# Side-chain substitutions in an antibody Fv against an mRNA interferase

The starting design was an antibody Fv modelled against the loops and strands of an mRNA interferase from Pseudomonadota. The structures and binding effects described here, however plausible, are predictions rather than measurements.

Target: MRRGEIWIGNLNPNRGSEIGKIRPVLILQADFLTDQGEPTIVVLPLSTQVRKSKEPLHVTIPARDRLRQACQVMPEQPRTLDRRRLADGPVTKLTLEEMSSVEKSFKAVTGLL

Starting design: VH: QVQLQESGPGLVKPSETLSLTCTVSGFSLPMREWHWVRQAPGKGLEWLGVIDYALKPYYNTPFTSRLTISVDTSKNQFSLKLSSVTAADTAVYYCARAKDRGLAHWGQGTLVTVSS VL: EIVLTQSPDFQSVTPKEKVTITCRASQSVGKNLHWYQQKPDQSPKLLIKHASTLESGIPSRFSGSGSGTDFTLTINSLEAEDAATYYCQQSSSSLLTFGQGTKLEIK

This is the structural model for those sequences.
């Protein structure tokens, strides 16, 4: 499990307006924390509904590998998941350009610019 | 331990629908990928389609008009229906599970013969 | 669609020899290339994933190499039980494809 990989996460059950369902998630957590055996992983969920009006806030990832439809990373909805909520292995990995776009959007939505 | 078992009729008449079921034990269907692959006698492997982690089907391009892959989560089964079959659809049909993008677990296969 | 072409289609081999099977992709698949062994009347068996990672329980005489479009499966010191058909498969595209197969027989 490496930062920049897309895994399948079980976000059920959700509370209130939280994102739920089984969906792709981007591993945002720094590798050094993951390597220390942290029980939780910081992720960004992906939406399977691609909306151009949500760009550049949401970052579109095209279908590739085991990601069989285009999805959008939602940097405004960071979540911490128990490792047991993540499936067996990654479905794809972001390119450096895609990851850079996510990082810019995440910094913007968290006020770190 | 994952086990997959194909079942269904071994003989199907031309123009009818081929119907197979894969029974899965050891894992539930959600959060994983479940595939259908076939092999005509003396030929290579041909990928037919998949049920993804959210139980949504995707089909190989030549089969999009004839192939339906569906799930029954209560029985932990996923199924294949191939309509309007011809002799060219005679094959051993395998179900398989993907892990780390490789097809790590396979059923034993079931031969389906399309003949009058 | 990504076409995988294996070479050779067939090879008659002597035990203890080194055997090399190639797989060429019509476009880059990175390292998303997997190898399977299929013995007569059996299901395929995953040997190697991600071009070079040996699957658990597979003998160390099997190895894989390559990236992009050109891949190699190597059997170092062939054993009689390795007589089988070998397939490559790509997972870079959302539409999976297999090579046509390479049949190995013992001389």
């Amino acid at each position: 499990m490496r930062r920049g990989e897309i895994w399948i996460g079980n976000l059920n059950p959700n509370r209130g307006s939280e994102i739920g369902k089984i969906r792709p998630v981007l591993i945002l957590q720094a590798d050094f924390l993951t390597d220390q055996g942290e029980p939780t992983i910081v992720v960004l969920p992906l939406s399977t509904q691609v909306r151009k009006s949500k760009e550049p806030l949401h970052v579109t990832i095209p279908a590739r590998d085991r990601l069989r439809q285009a999805c959008q990373v939602m940097p405004e909805q960071p979540r911490t998941l128990d490792r047991r909520r993540l499936a067996d292995g990654p479905v794809t990995k972001l390119t450096l350009e895609e990851m850079s776009s996510v990082e810019k959007s995440f910094k913007a939505v968290t006020g770190l610019l | 331990q994952v086990q997959l078992q194909e079942s269904g009729p071994g003989l199907v008449k031309p123009s009818e629908t081929l119907s197979l079921t894969c029974t899965v034990s050891g894992f539930s269907l959600p959060m994983r990928e479940w595939h259908w692959v076939r092999q005509a006698p003396g030929k290579g492997l041909e990928w037919l389609g998949v049920i993804d982690y959210a139980l949504k089907p995707y089909y190989n391009t030549p089969f999009t008009s004839r192939l339906t892959i569906s799930v029954d989560t209560s029985k932990n089964q996923f199924s294949l229906k191939l309509s309007s079959v011809t002799a060219a659809d005679t094959a051993v049909y395998y179900c398989a599970r993907a892990k780390d993008r490789g097809l790590a677990h396979w059923g034993q296969g079931t031969l389906v013969t399309v003949s009058s | 669609e990504i076409v995988l072409t294996q070479s050779p289609d067939f090879q008659s081999v002597t035990p203890k020899e080194k055997v090399t099977i190639t797989c060429r992709a019509s476009q880059s698949v990175g390292k998303n290339l997997h190898w399977y062994q299929q013995k007569p009347d059996q299901s395929p068996k995953l040997l190697i994933k991600h071009a070079s990672t040996l699957e658990s329980g597979i003998p160390s005489r099997f190895s894989g190499s390559g990236s992009g479009t050109d891949f190699t499966l190597t059997i170092n010191s062939l054993e009689a039980e390795d007589a089988a058909t070998y397939y490559c498969q790509q997972s870079s595209s959302s539409l999976l494809t297999f090579g046509q197969g390479t049949k190995l027989e013992i001389k």

Numbering runs sequentially along each chain. Binder residues are labelled VH or VL, and unlabelled residues belong to the target.

VH M31 and VH Y53 covered a largely hydrophobic patch around target I8 and I22. VH E33 formed salt bridges with target R66 and R68, while VH R97 paired with D88 and VH R101 with D65. Each mutant was made from the best design so far, called the template.

## VH K56S and VL S92F

Against the template, the predicted outcome of this pair was a loss. VH K56 had hydrogen-bonded to target Q69, and VL S92 to the backbone of D65. The mutant could not be placed reliably, but serine may have lacked reach, or phenylalanine may have crowded the backbone pairing.

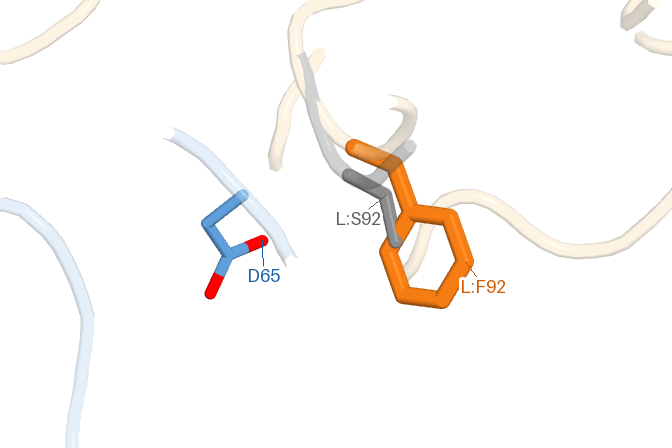
VL S92F beside target D65, with the old side chain gray, the new one orange and the target blue. The close-ups each come from a single predicted structure, whose polar contacts are dashed; the discussion ignores those that don't recur across predictions.

## VH Y53F and VH D100K

With these substitutions, the Fv was predicted to bind worse. VH Y53 had rested on target I8, I22, R23 and P24, while VH D100 grazed R66 and D88 through P90. No dependable pose emerged; removing a hydroxyl or placing positive charge near R66 could have been responsible.

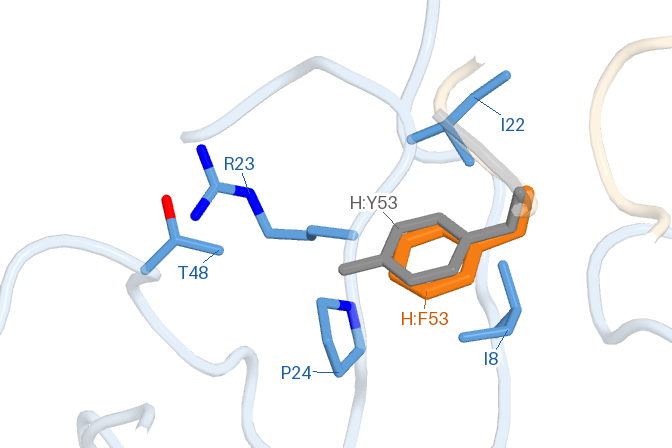
VH Y53F with target I8, I22, R23 and P24.

## VH M31Y and VH Y58W

These substitutions greatly weakened the modelled complex. VH M31 had nestled against target I8, G9, N10, I22 and A87, and VH Y58 had lain against R68 while hydrogen-bonding to Q69. The new contacts were uncertain, though either larger side chain might have overfilled its site.

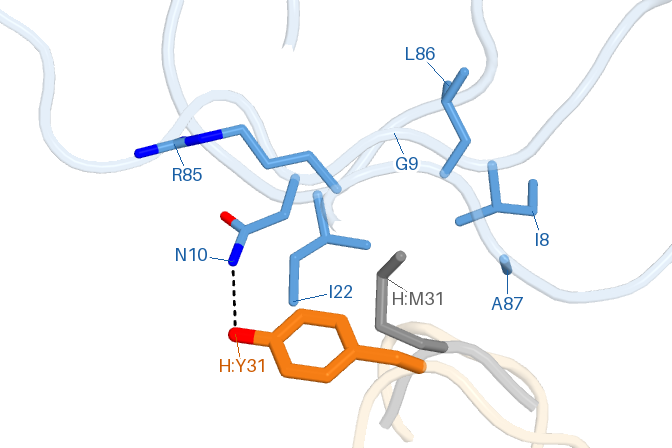
VH M31Y among target I8, G9, N10, I22 and A87.

## VH Y53F and VL S93Q

Predicted target engagement fell relative to the template. VL S93 had only brushed target D65, and the mutant's position was unresolved. This second loss involving VH Y53F suggested that the hydroxyl mattered beside the hydrophobic patch, although neither mutant isolated it.

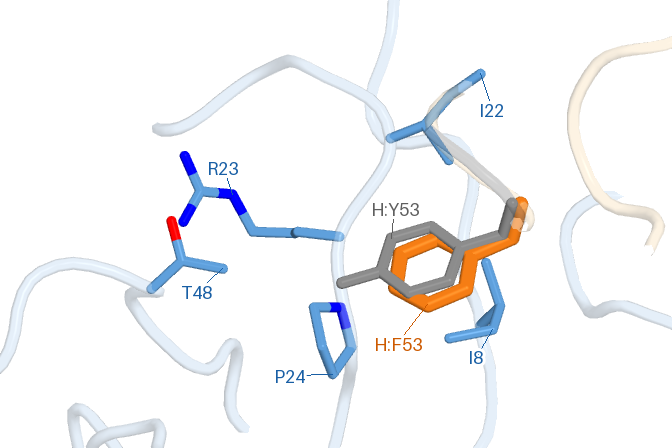
VH Y53F near target I8, I22, P24 and T48.

## VH A54D and VL K31S

The computed outcome was a gain, and this mutant became the template. VH position 54 traded a glancing contact with target I22 for one with Q69, while VL position 31 made no steady contact before or after. Nearby, VH D52 gained a salt bridge to R68, so the benefit may have been indirect. Both substitutions also made the binder less positive, which could suit an arginine-rich site.

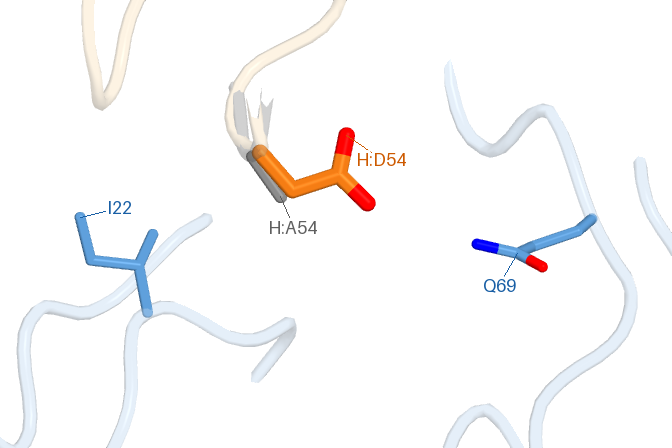
VH A54D with target I22 and Q69.

## VH M31Q and VL S94K

This mutant ended up with far worse predicted binding. VL S94 had lain against target R68 and made backbone hydrogen bonds with it and D65. Without a trustworthy pose, two explanations remained plausible: lysine repelled R68, or polar glutamine replaced methionine poorly against I8 and I22.

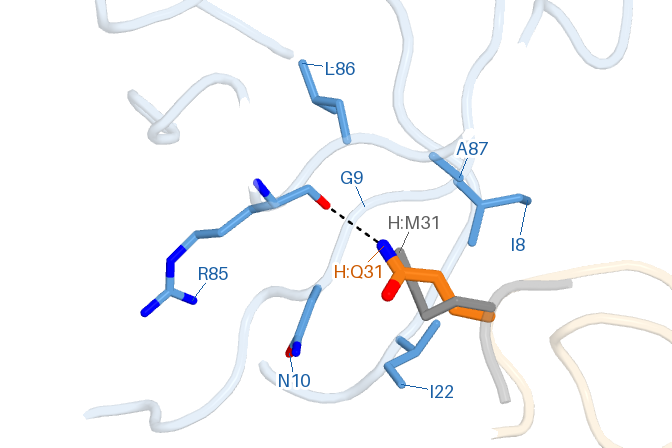
VH M31Q among target I8, N10, I22 and A87.

## VH E33I and VH R101F

Owing to this pair, the modelled complex weakened. VH I33 lost glutamate's salt bridges to target R66 and R68 and made no lasting contact. VH F101 gave up the D65 salt bridge and settled against R66, G89 and P90. Elsewhere, VH D52 gained packing with R68, but VL S92 lost its backbone bond to D65. The new packing apparently did not repay the lost polar contacts.

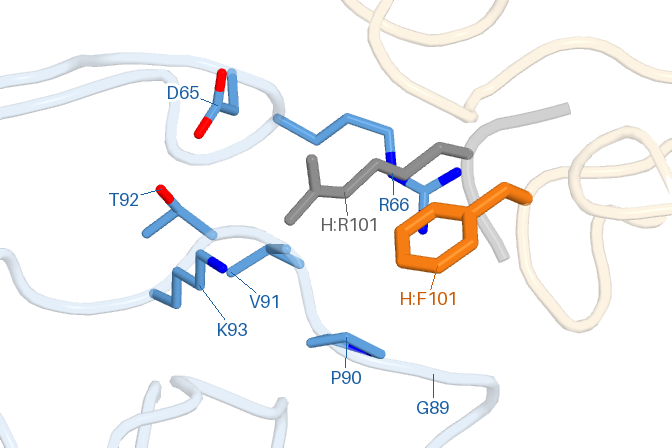
VH R101F with target D65, R66, G89 and P90.

## VH Y58D and VL S93F

The expected effect was sharply reduced engagement. VH Y58 had flanked target R68, whereas VL S93 scarcely met D65. No convincing pose was found. Aspartate offered a complementary charge but perhaps could not replace the ring's broad surface, and the added phenylalanine may also have interfered.

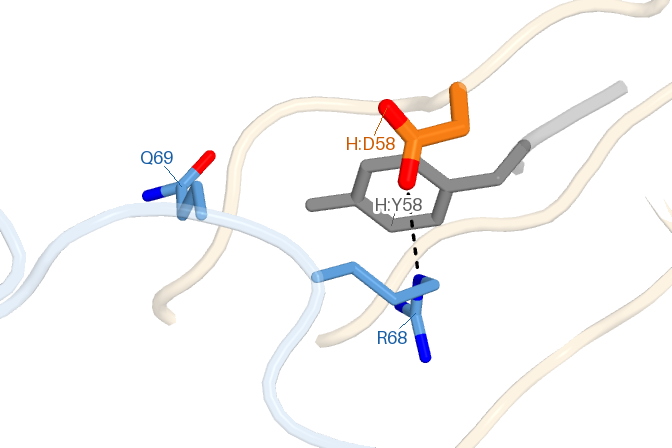
VH Y58D beside target R68 and Q69.

## VH Y58M and VL S92T

The predicted result was a large loss, and the mutant's placement was unclear. Methionine kept hydrophobic bulk but lacked the flat face that tyrosine had offered target R68. Branched threonine might also have disturbed the backbone bond to D65.

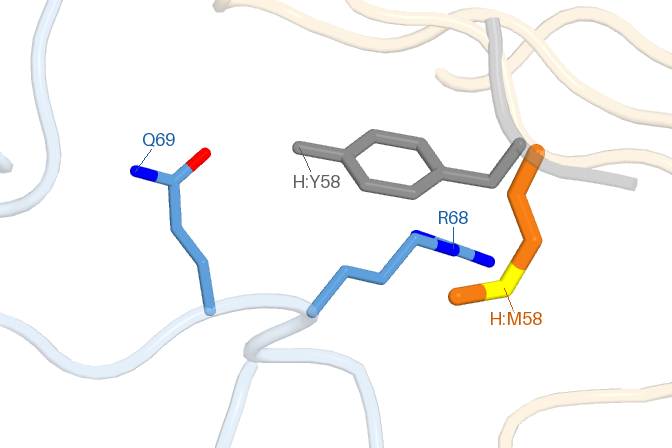
VH Y58M beside target R68 and Q69.

## VH D52S and VH G102Y

As for this pair, the Fv was computed to bind far worse. Serine could not keep the VH D52 salt bridge to target R68. VH G102 had made no consistent contact, but replacing glycine with a large ring could have reshaped its loop. The structure was too uncertain to separate these possibilities.

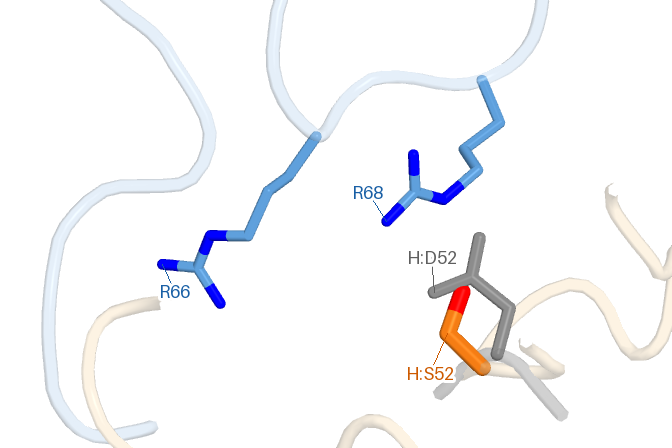
VH D52S with target R66 and R68.

## VH E33Y and VL S94W

These substitutions left the predicted complex much weaker, with no well-defined pose. Tyrosine removed the charge that had paired with target R66 and R68, and tryptophan added bulk where a small serine had fitted against R68. Either could have disrupted the hold on this loop.

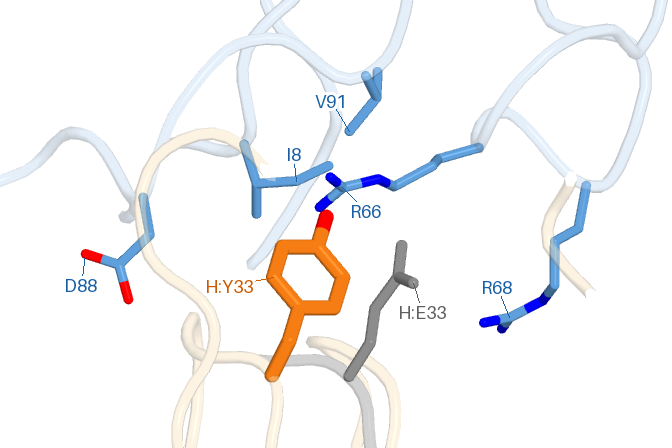
VH E33Y with target I8, R66, R68 and D88.

## VH P30I and VL S94P

Predicted engagement improved, and both substitutions entered the template. VH I30, like the proline before it, only skimmed target I22. VL P94 kept its packing and backbone hydrogen bond with R68 but lost the bond to D65, consistent with proline's missing amide hydrogen. Meanwhile, VH D100 gained a backbone hydrogen bond with R66 and packing against P90. The substituted residues' own contacts did not explain the gain, which may have come from loop readjustment.

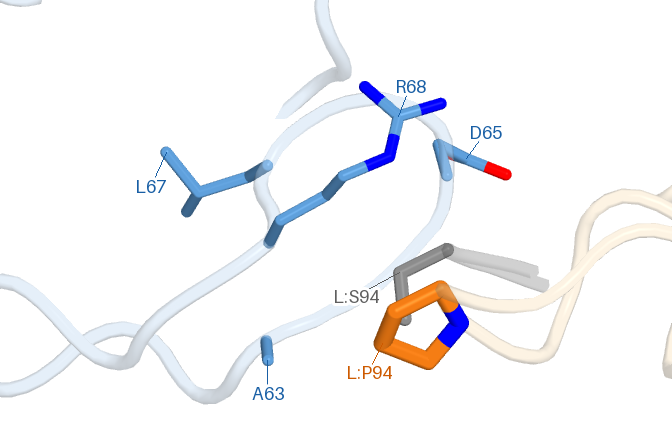
VL S94P with target A63, D65, L67 and R68.

## VH A98Y and VH R101F

The predicted outcome was a gain, making this mutant the template. VH Y98 lay against target R66, which alanine had hardly reached. VH R101 had by now retained only marginal contacts, and phenylalanine replaced them with packing against P90. VH D100 exchanged its P90 contact for a backbone bond with D88, and VH I30 closed onto I22.

VH R101F had thus appeared in both a loss and a gain. This cast suspicion on its earlier partner, VH E33I, although the templates also differed.

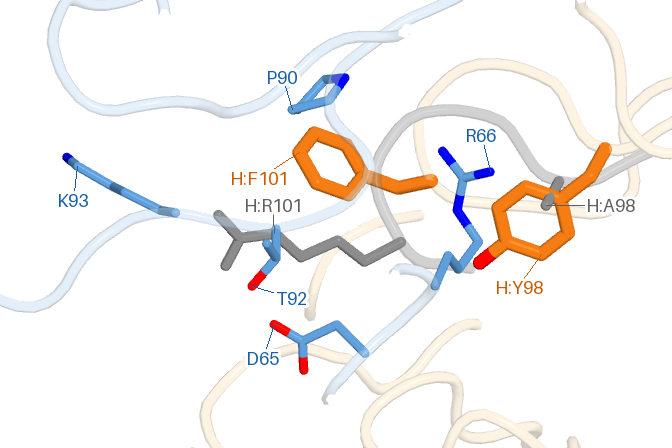
VH A98Y and VH R101F with target D65, R66 and P90.

## VH D52E and VL S91T

With this pair, the Fv was expected to bind far worse. VH E52 kept the salt bridge to target R68 and added packing, while VL T91, like serine, grazed D65 and R66. However, VH D54 lost a hydrogen bond to Q69, VH K99 its packing with D88, and VH D100 its backbone bond to R66. Even slightly larger side chains may have displaced neighbouring loops.

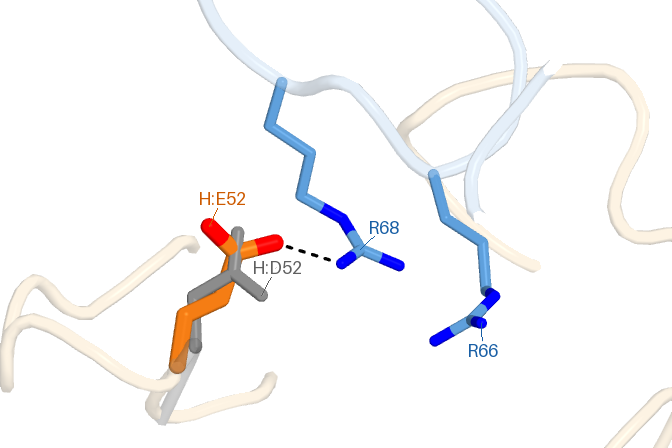
VH D52E with target R66 and R68.

## VH Y58R and VL P94R

The two arginines severely weakened the modelled complex. VH R58 put positive charge beside target R68, where the ring had been, making repulsion a likely contributor. VL R94 still touched R68 but lost the backbone hydrogen bond. Although VL N32 gained packing with D65, packing was lost between VH M31 and G9, VH E33 and R66, and VH V50 and R68.

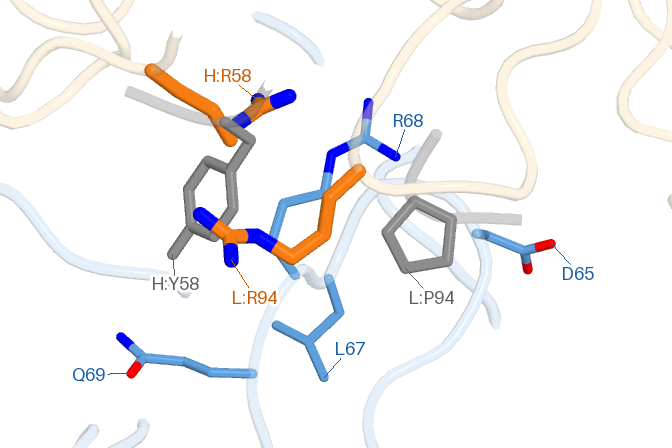
VH Y58R and VL P94R with target D65, L67, R68 and Q69.

## The final design

The best design carried VH P30I, VH A54D, VH A98Y, VH R101F, VL K31S and VL S94P. It was predicted to bind far better than the start, through a confidently modelled interface.

Final design: VH: QVQLQESGPGLVKPSETLSLTCTVSGFSLIMREWHWVRQAPGKGLEWLGVIDYDLKPYYNTPFTSRLTISVDTSKNQFSLKLSSVTAADTAVYYCARYKDFGLAHWGQGTLVTVSS VL: EIVLTQSPDFQSVTPKEKVTITCRASQSVGSNLHWYQQKPDQSPKLLIKHASTLESGIPSRFSGSGSGTDFTLTINSLEAEDAATYYCQQSSSPLLTFGQGTKLEIK

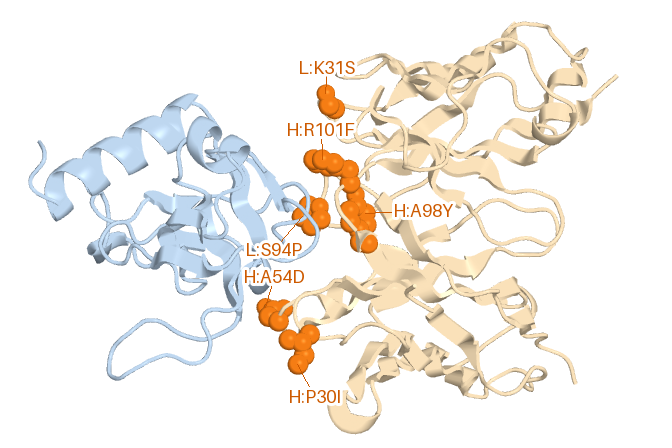
The final complex, with the target pale blue, the binder pale orange and the substituted side chains as orange spheres.

## What the target wanted

Because substitutions came in pairs, preferences at single positions remained inferences. The predictions favored surrounding target R66 and R68 with acids and rings: glutamate at VH 33, aspartate at VH 52, tyrosines at VH 58 and VH 98, and a compact proline at VL 94.

They also favored methionine at VH 31, tyrosine at VH 53 and isoleucine at VH 30 around target I22, with phenylalanine at VH 101 against P90. Polar contacts completed the interface: VH R32 and VH R97 paired with D88, VH D54 and VH K56 with Q69, and VL N32 and VL S92 with D65.

The predictions disfavored positive charge near target R68, removal of the acids or ring around it, and a bulkier or more polar residue at VH 31. Mutants that enlarged the serines at VL 91 to 93 also consistently fared worse.